Client: How does a binder hold a site where a hydrophobic patch lies among acidic side chains? It has to cover the greasy surface without stranding carboxylates away from water or polar partners. My target is cytokinin riboside 5'-monophosphate phosphoribohydrolase from Phycisphaerae, and my binder is a nanobody.

Target sequence: MKSIGVYCASSQNLEPCFHDAAKVIGRELATKNLSLVYGGGCIGLMGEVATVAAEHGGEVVGVITHKLVAHEQANEKCDELIVVDTMQERRTLMMQRSDGFIVLPGGIGTYEEFFEVLVGRQLGDHTKPIGIVNVDGYFDPLLAMLEHGIERNFMRPALRQLMFIDQCPDAVLDYVASGATDQPSPEDILPMHGTGPSPN

Starting nanobody: QVQLVESGGGLVQPGRSLRLSCAASGYTIRGKIMAWYRQAPGKQRELVASIWGDGSTNYADSVKGRFTISRDNGKNTVYLQMNSLKPEDTAVYYCNVIWYNYWGQGTQVTVSS

Here is the predicted structure of the unmutated complex.
Amino acid sequence: MKSIGVYCASSQNLEPCFHDAAKVIGRELATKNLSLVYGGGCIGLMGEVATVAAEHGGEVVGVITHKLVAHEQANEKCDELIVVDTMQERRTLMMQRSDGFIVLPGGIGTYEEFFEVLVGRQLGDHTKPIGIVNVDGYFDPLLAMLEHGIERNFMRPALRQLMFIDQCPDAVLDYVASGATDQPSPEDILPMHGTGPSPN
Amino acid sequence: QVQLVESGGGLVQPGRSLRLSCAASGYTIRGKIMAWYRQAPGKQRELVASIWGDGSTNYADSVKGRFTISRDNGKNTVYLQMNSLKPEDTAVYYCNVIWYNYWGQGTQVTVSS
């Protein structure tokens, strides 16, 4: 385990508990000698994670699109700042540069990033750990929607094994940093259609 | 320091009833999806019942009509009323917050003549 991708808000002026969680993640990444891979901006929780990691001597890798350089105020103080052309390239490179993922509270872009890494686990494209810091229950409505999908047979129950969720940032980081993952068999995780893959 | 503490298990004869309780501390259950699981010796843990923040409930086919899950948000407690118990219901019963790794220690339910 060398690097962790962090997905979170670019929004500013959030409640203190969200800012506190971002600061804990930034500090603990640096303390554990884990590189931060993030969206490359200086604003919101994203900028706060990067600033705190750098202040504690951590390595910071940013990935940003040309379009967002001005809007997200690209962090030229990153140890590495990679500028790409498309949002798809940004997400792909962030995934490739990360050995695991942490999701902090955020908006629609954070949800897009989360679901992309989750689908990759479901399909077996990767086996990297995924942690969600559910600060003040922020993600509870999203988790309820996922559970609704399982109940209505749109998704299999084994999906619950693909992520670790806790309210405490330290617990989430400890899980992701351990690199331990349970990877369900394709038979348990994919929808029940046609002939399944060969048994293990 | 989240804790879930199950109670109310015991030895009962077939056809009798038990009521399990799960008291949560360090965590507020209001709005959460709470569940009861059970694990019989040599078997995998199975979902028995769940209750959602809006009060809607789901049950495993094996217990439908006999078991009732409920919650009291004011007491931060979840209940499982188990009626018409059968020997097949013998297991350790666990309380859980769905999607989280918060589990209680379990309470033994034994249904035997």

Consultant: Every structure and binding effect we discuss is computed, not measured. Numbering runs sequentially along each chain, without an antibody scheme.

In the starting model, the binder's CDR3 lays Trp99 against target Leu143, Leu146, Ile150 and their neighbours, while Tyr100 and Tyr102 reach polar groups nearby. CDR1 meets the target helix around Asp140 and Ala144, and CDR2 follows it from Glu147 to Glu151. Each candidate is compared with the parent sequence, meaning the best design so far.

Client: What's p.Lys32Tyr likely to do to binding?

Consultant: Likely diminish it greatly. Lys32 in CDR1 forms a salt bridge with target Asp140. Tyrosine replaces that flexible, charged chain with a bulky neutral ring, and the binder can no longer be placed reliably. Either charge or shape could be responsible, and the substitution is dropped.

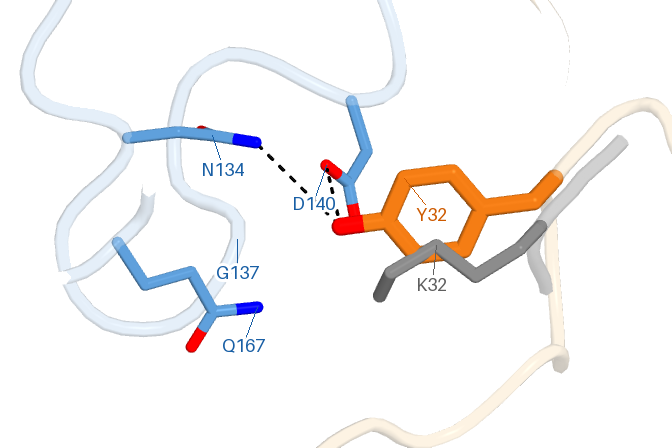
Binder p.Lys32Tyr near target Asn134, Gly137, Asp140 and Gln167, with the old side chain gray, the new one orange and target residues blue. Here and below, any dashes link polar atoms that lie close in one sampled model; the description keeps to bonds found in a majority of the models.

Client: How would p.Lys32Asn + p.Trp99Met change engagement with the target?

Consultant: It weakens predicted engagement sharply, leaving no dependable binding geometry. Besides covering the hydrophobic patch, binder Trp99 hydrogen-bonds to target Glu147 and the Leu143 backbone. Methionine probably cannot replace that broad ring, but the Lys32 charge goes too, so the blame can't be assigned. Neither is kept.

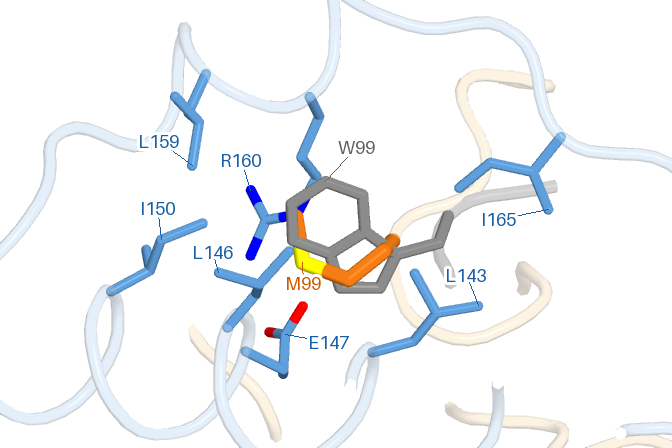
Binder p.Trp99Met among target residues including Leu143, Leu146, Glu147 and Ile150.

Client: Gain, loss or no change from p.Tyr102Gly?

Consultant: A large predicted loss. Tyr102 in CDR3 rests against target Asp166 and hydrogen-bonds to it. Glycine removes the side chain and may loosen the loop, which could explain why no convincing complex emerges. Tyrosine stays.

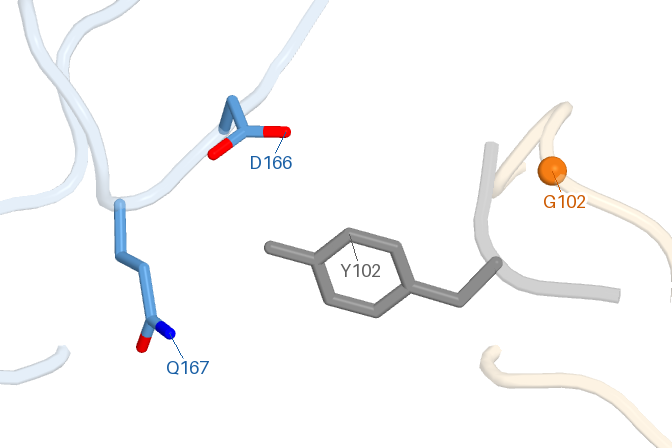
Binder p.Tyr102Gly, laid onto the parent's pose, beside target Asp166 and Gln167.

Client: Should I worry about binding with p.Lys32Arg + p.Trp99Phe?

Consultant: Yes, it is predicted to worsen, and the binder's placement becomes uncertain. Arginine keeps a positive charge for target Asp140, while phenylalanine offers the hydrophobic patch a smaller ring with no hydrogen-bond donor. Both look conservative, and this candidate alone can't separate them. The parent sequence stands.

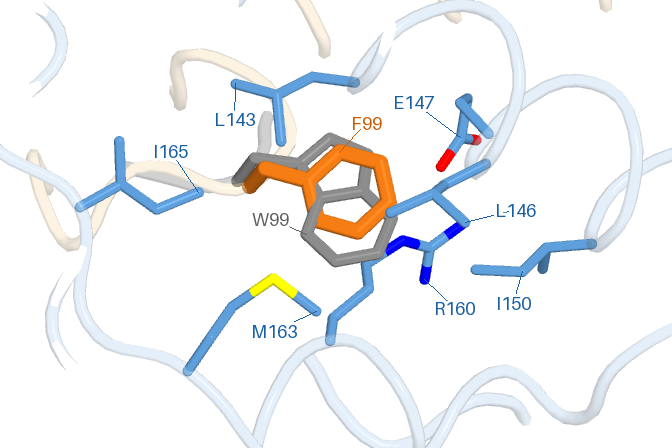
Binder p.Trp99Phe with target residues including Leu143, Glu147, Met163 and Ile165.

Client: If the p.Tyr27Leu variant were made, would it lose grip?

Consultant: No, its grip is expected to tighten. Either residue at this CDR1 position only grazes target Gln167, so the contacts don't explain the gain. Leu27 enters the parent sequence.

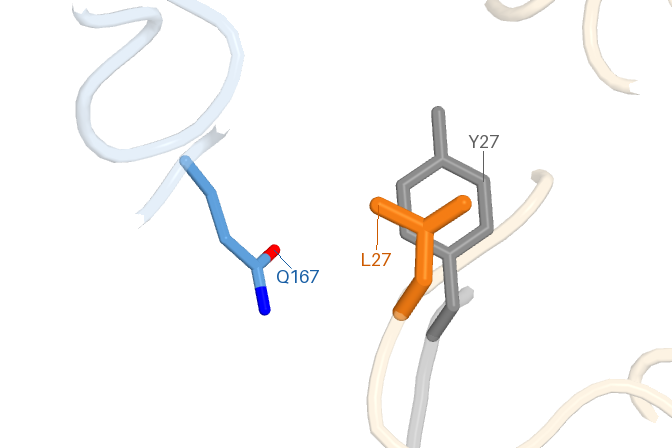
Binder p.Tyr27Leu beside target Gln167.

Client: What's p.Asn58Ser likely to do?

Consultant: Likely next to nothing. Asn58 in CDR2 hydrogen-bonds to target Glu151, whereas the shorter serine makes no lasting contact. That bond seems to add little, perhaps because water serves the glutamate equally well. Asn58 remains.

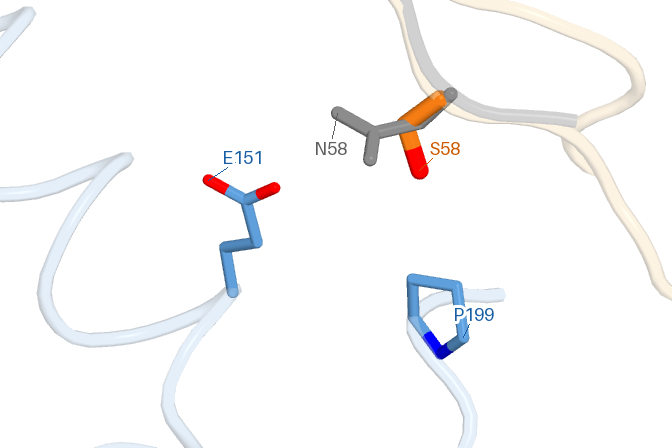
Binder p.Asn58Ser near target Glu151 and Pro199.

Client: How would p.Lys32Phe change engagement?

Consultant: It weakens modelled engagement severely and is set aside. Phenylalanine cannot pair with target Asp140 as lysine does, and no trustworthy arrangement appears. Together with the tyrosine result, this suggests that aromatic rings suit this CDR1 position poorly.

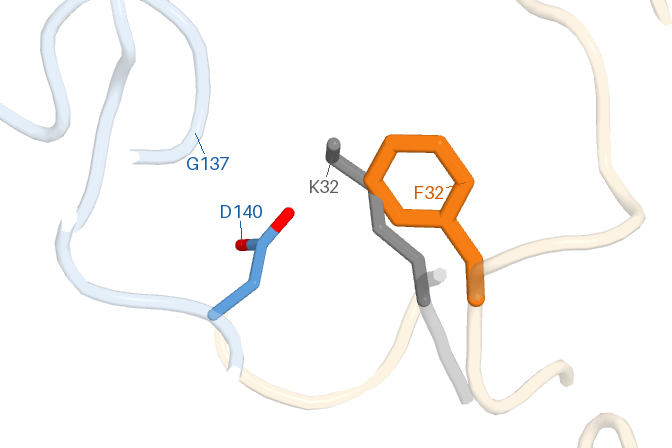
Binder p.Lys32Phe next to target Gly137 and Asp140.

Client: Gain, loss or no change from p.Ile33Ser + p.Ile98Arg?

Consultant: A predicted loss. Ile33 in CDR1 lies against target Ala144 and Glu147, while serine merely brushes Glu147. In CDR3, Arg98 turns isoleucine's contact with Glu147 into a salt bridge and bonds to the target's Asn200 backbone, though it approaches the like-charged Arg160. Binder Asn58 also gains target Pro199, and binder Trp99 loses target Leu159. The pair isn't carried forward.

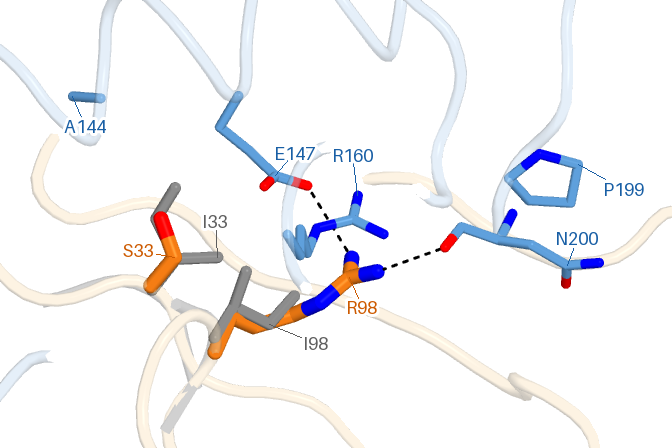
Binder p.Ile33Ser + p.Ile98Arg with target Ala144, Glu147, Arg160, Pro199 and Asn200.

Client: Should p.Leu27Tyr + p.Lys32Arg worry me?

Consultant: Yes, binding is predicted to worsen, so the parent sequence holds. Binder Arg32 preserves the salt bridge to target Asp140, Tyr27 still skims target Gln167, and Asn58 settles against target Glu151. Undoing the helpful leucine may be enough to explain the decline. This candidate also differs from the earlier Arg32 one only in retaining Trp99, and it has a defined pose, which suggests that tryptophan helps seat the binder.

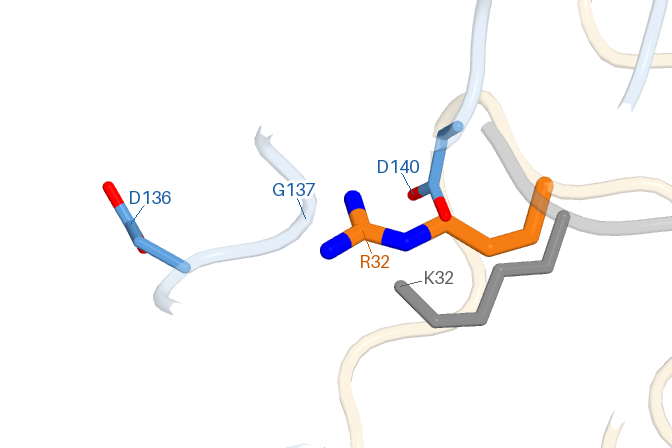
Binder p.Lys32Arg near target Asp136, Gly137 and Asp140.

Client: Would a p.Leu27Met + p.Lys32Thr variant lose grip?

Consultant: No, its predicted grip stays about the same. Binder Met27 hardly reaches target Gln167, Thr32 only grazes target Asp140, and the binder's Gly26 backbone loses its bond to Gln167. The salt bridge therefore appears dispensable, at least alongside Met27, and the aromatic failures may owe more to bulk than to charge. Neither substitution is adopted.

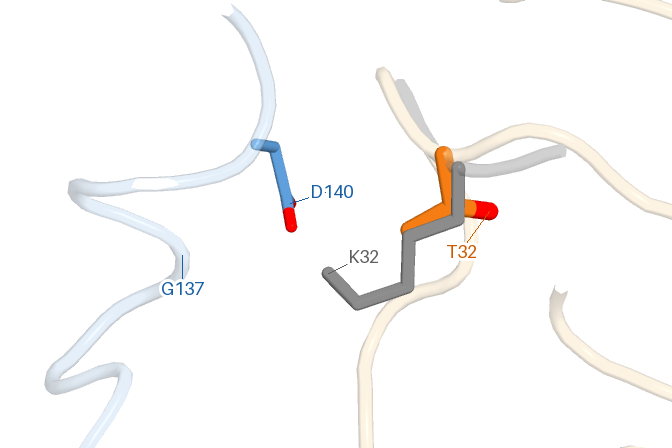
Binder p.Lys32Thr beside target Gly137 and Asp140.

Client: What's the likely effect of p.Tyr100Ile?

Consultant: A steep drop in predicted binding. Tyr100 in CDR3 hydrogen-bonds to target Asn134 and Asp140 while leaning on Leu143 and Ile165. Isoleucine is hydrophobic but lacks the reach and hydroxyl that seem to suit this mixed surface. The complex is left ill-defined, and tyrosine stays.

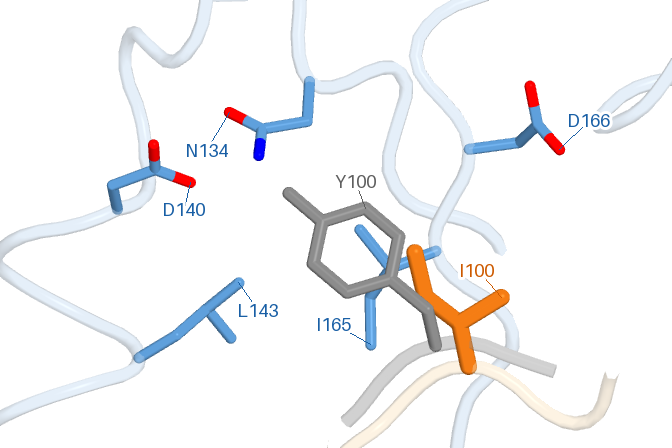
Binder p.Tyr100Ile among target Asn134, Asp140, Leu143, Ile165 and Asp166.

Client: How would p.Ile98Arg alone change engagement?

Consultant: It strengthens predicted engagement and joins the parent sequence. Where isoleucine simply touches target Glu147, arginine adds a salt bridge and a hydrogen bond to the Asn200 backbone, and it lies along Arg160. These gains apparently outweigh that nearby positive charge and the lost packing of binder Trp52 against target Glu151 and binder Tyr102 against target Asp166. The comparison also identifies p.Ile33Ser as the harmful half of the earlier pair.

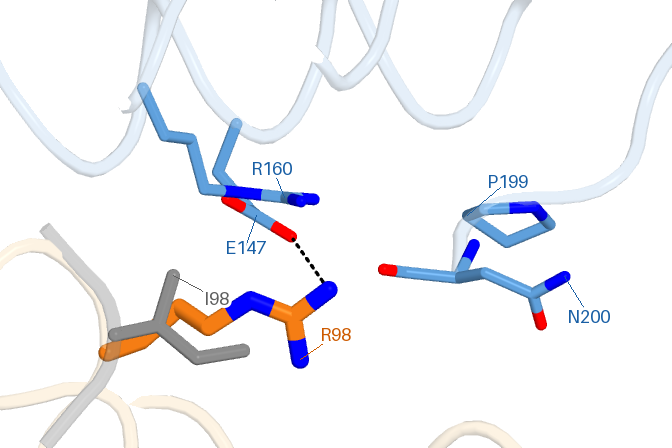
Binder p.Ile98Arg with target Glu147, Arg160, Pro199 and Asn200.

Client: Gain, loss or no change from p.Tyr100Lys?

Consultant: A heavy computed loss, with no credible placement. In the parent sequence, Tyr100 bonds to target Asn134 and sits against Ile165 and Asp166. Lysine might look attractive near aspartates, but its charge seems no replacement for a rigid ring with a polar tip. It isn't kept.

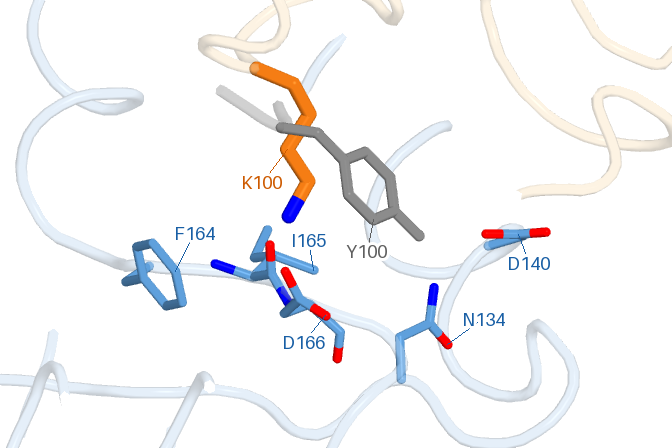
Binder p.Tyr100Lys, laid onto the parent's pose, near target Asn134, Asp140, Ile165 and Asp166.

Client: Is p.Tyr59Asn cause for worry?

Consultant: No, it seems to leave predicted binding alone. Neither residue at this CDR2 position makes sustained contact with the target, which fits that indifference. The parent sequence keeps Tyr59.

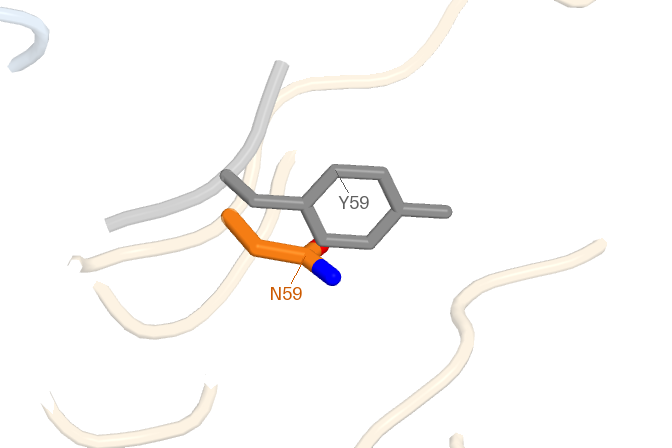
Binder p.Tyr59Asn, with no target residue close enough to be drawn.

Client: If p.Lys32Asn + p.Tyr100Thr were made, would it lose grip?

Consultant: Yes, its grip is expected to loosen drastically, and its position is unresolved. The pair removes both the charge facing target Asp140 and the ring spanning target Asn134, Ile165 and Asp166. Other replacements of binder Tyr100 make threonine a plausible cause, but Asn32 may contribute. Both are discarded.

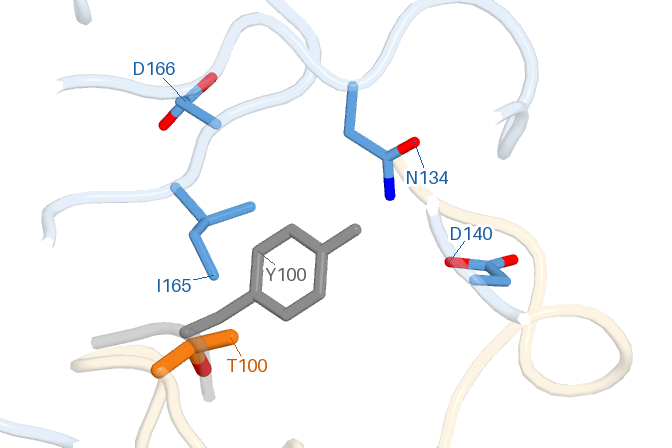
Binder p.Tyr100Thr, laid onto the parent's pose, with target Asn134, Asp140, Ile165 and Asp166.

Client: What's p.Asn58Asp likely to do to binding?

Consultant: Very little, by prediction. The hydrogen bond to target Glu151 gives way to neighbouring negative charges, which would ordinarily repel. As with serine, this CDR2 position appears forgiving, possibly because water screens it. Asn58 is retained.

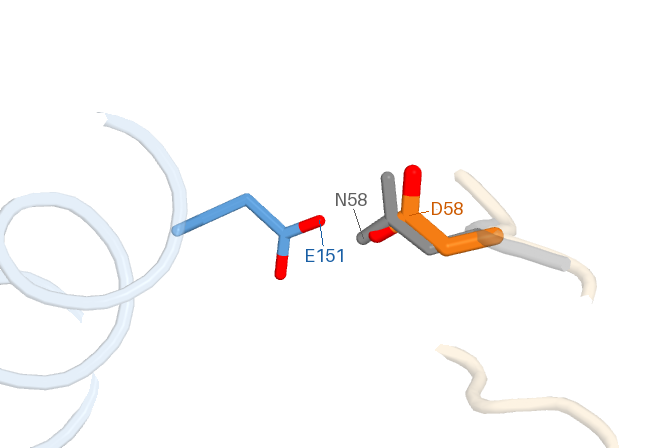
Binder p.Asn58Asp beside target Glu151.

Client: How would p.Gly31His + p.Trp52His change engagement?

Consultant: It strengthens modelled engagement, and both enter the parent sequence. In CDR1, His31 rests on target Asp140, which glycine scarcely reaches. In CDR2, Trp52 covers target Ala144, Glu147 and His148, whereas His52 contacts Glu147 and Glu151 and hydrogen-bonds to the latter.

Elsewhere, binder Tyr100 regains its bond to target Asp140 and binder Tyr102 its packing against target Asp166, while Trp99 loses its bond to the target backbone. Compact polar rings plausibly suit these carboxylates, but neither histidine can take the credit alone.

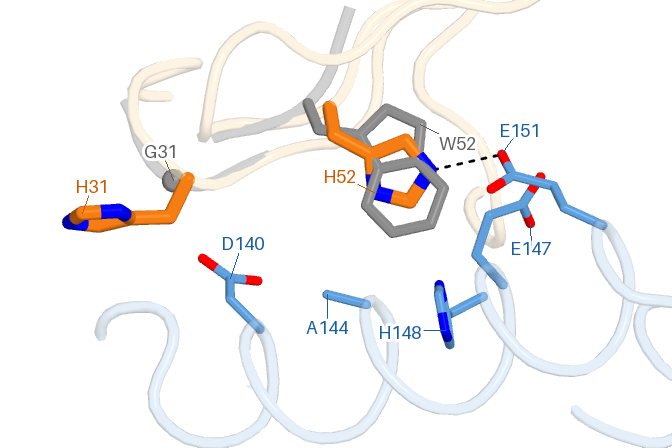
Binder p.Gly31His + p.Trp52His with target Asp140, Ala144, Glu147, His148 and Glu151.

Client: Gain, loss or no change from p.Ile33Thr?

Consultant: A large predicted loss, so Ile33 stays. Threonine still touches target Glu147, although binder His31 loses its contact with target Asp140. That hardly explains the size of the drop. Since serine also hurts here, isoleucine's hydrophobic bulk may support the shape of CDR1.

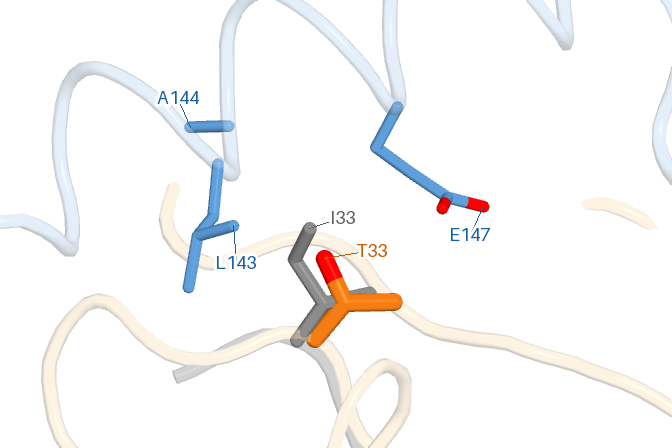
Binder p.Ile33Thr near target Leu143, Ala144 and Glu147.

Client: Which design comes out best overall?

Consultant: The one carrying p.Tyr27Leu + p.Gly31His + p.Trp52His + p.Ile98Arg. Its predicted binding is far better than the starting nanobody's, with moderate confidence in the modelled interface.

Final sequence: QVQLVESGGGLVQPGRSLRLSCAASGLTIRHKIMAWYRQAPGKQRELVASIHGDGSTNYADSVKGRFTISRDNGKNTVYLQMNSLKPEDTAVYYCNVRWYNYWGQGTQVTVSS

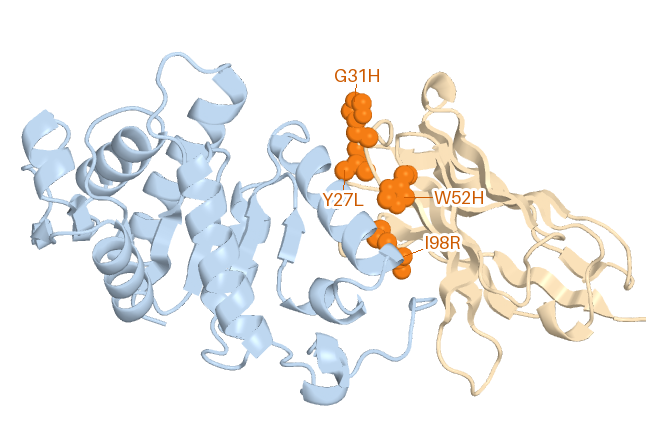
The whole final complex, with the target pale blue, the binder pale orange and side chains that differ from the start as orange spheres.

Client: So what does this target want from a binder?

Consultant: The predictions favor an aromatic CDR3: Trp99 over the target's hydrophobic patch, Tyr100 reaching target Asn134 and Asp140, and Tyr102 against target Asp166. Around that core they favor partners for the target's carboxylates, namely Arg98 for Glu147 and, as a pair, His31 and His52 for Asp140 and Glu151. In CDR1 they prefer hydrophobic Ile33 and, for unclear reasons, leucine over tyrosine at 27. Lys32 suits target Asp140, although threonine is tolerated alongside Met27. Binder positions 58 and 59 accept the substitutions tried.

They argue against aromatic rings at binder position 32, small polar residues at 33, and giving up the tyrosine at 100 or 102. Shrinking Trp99 also looks unfavorable, though that evidence comes from paired substitutions.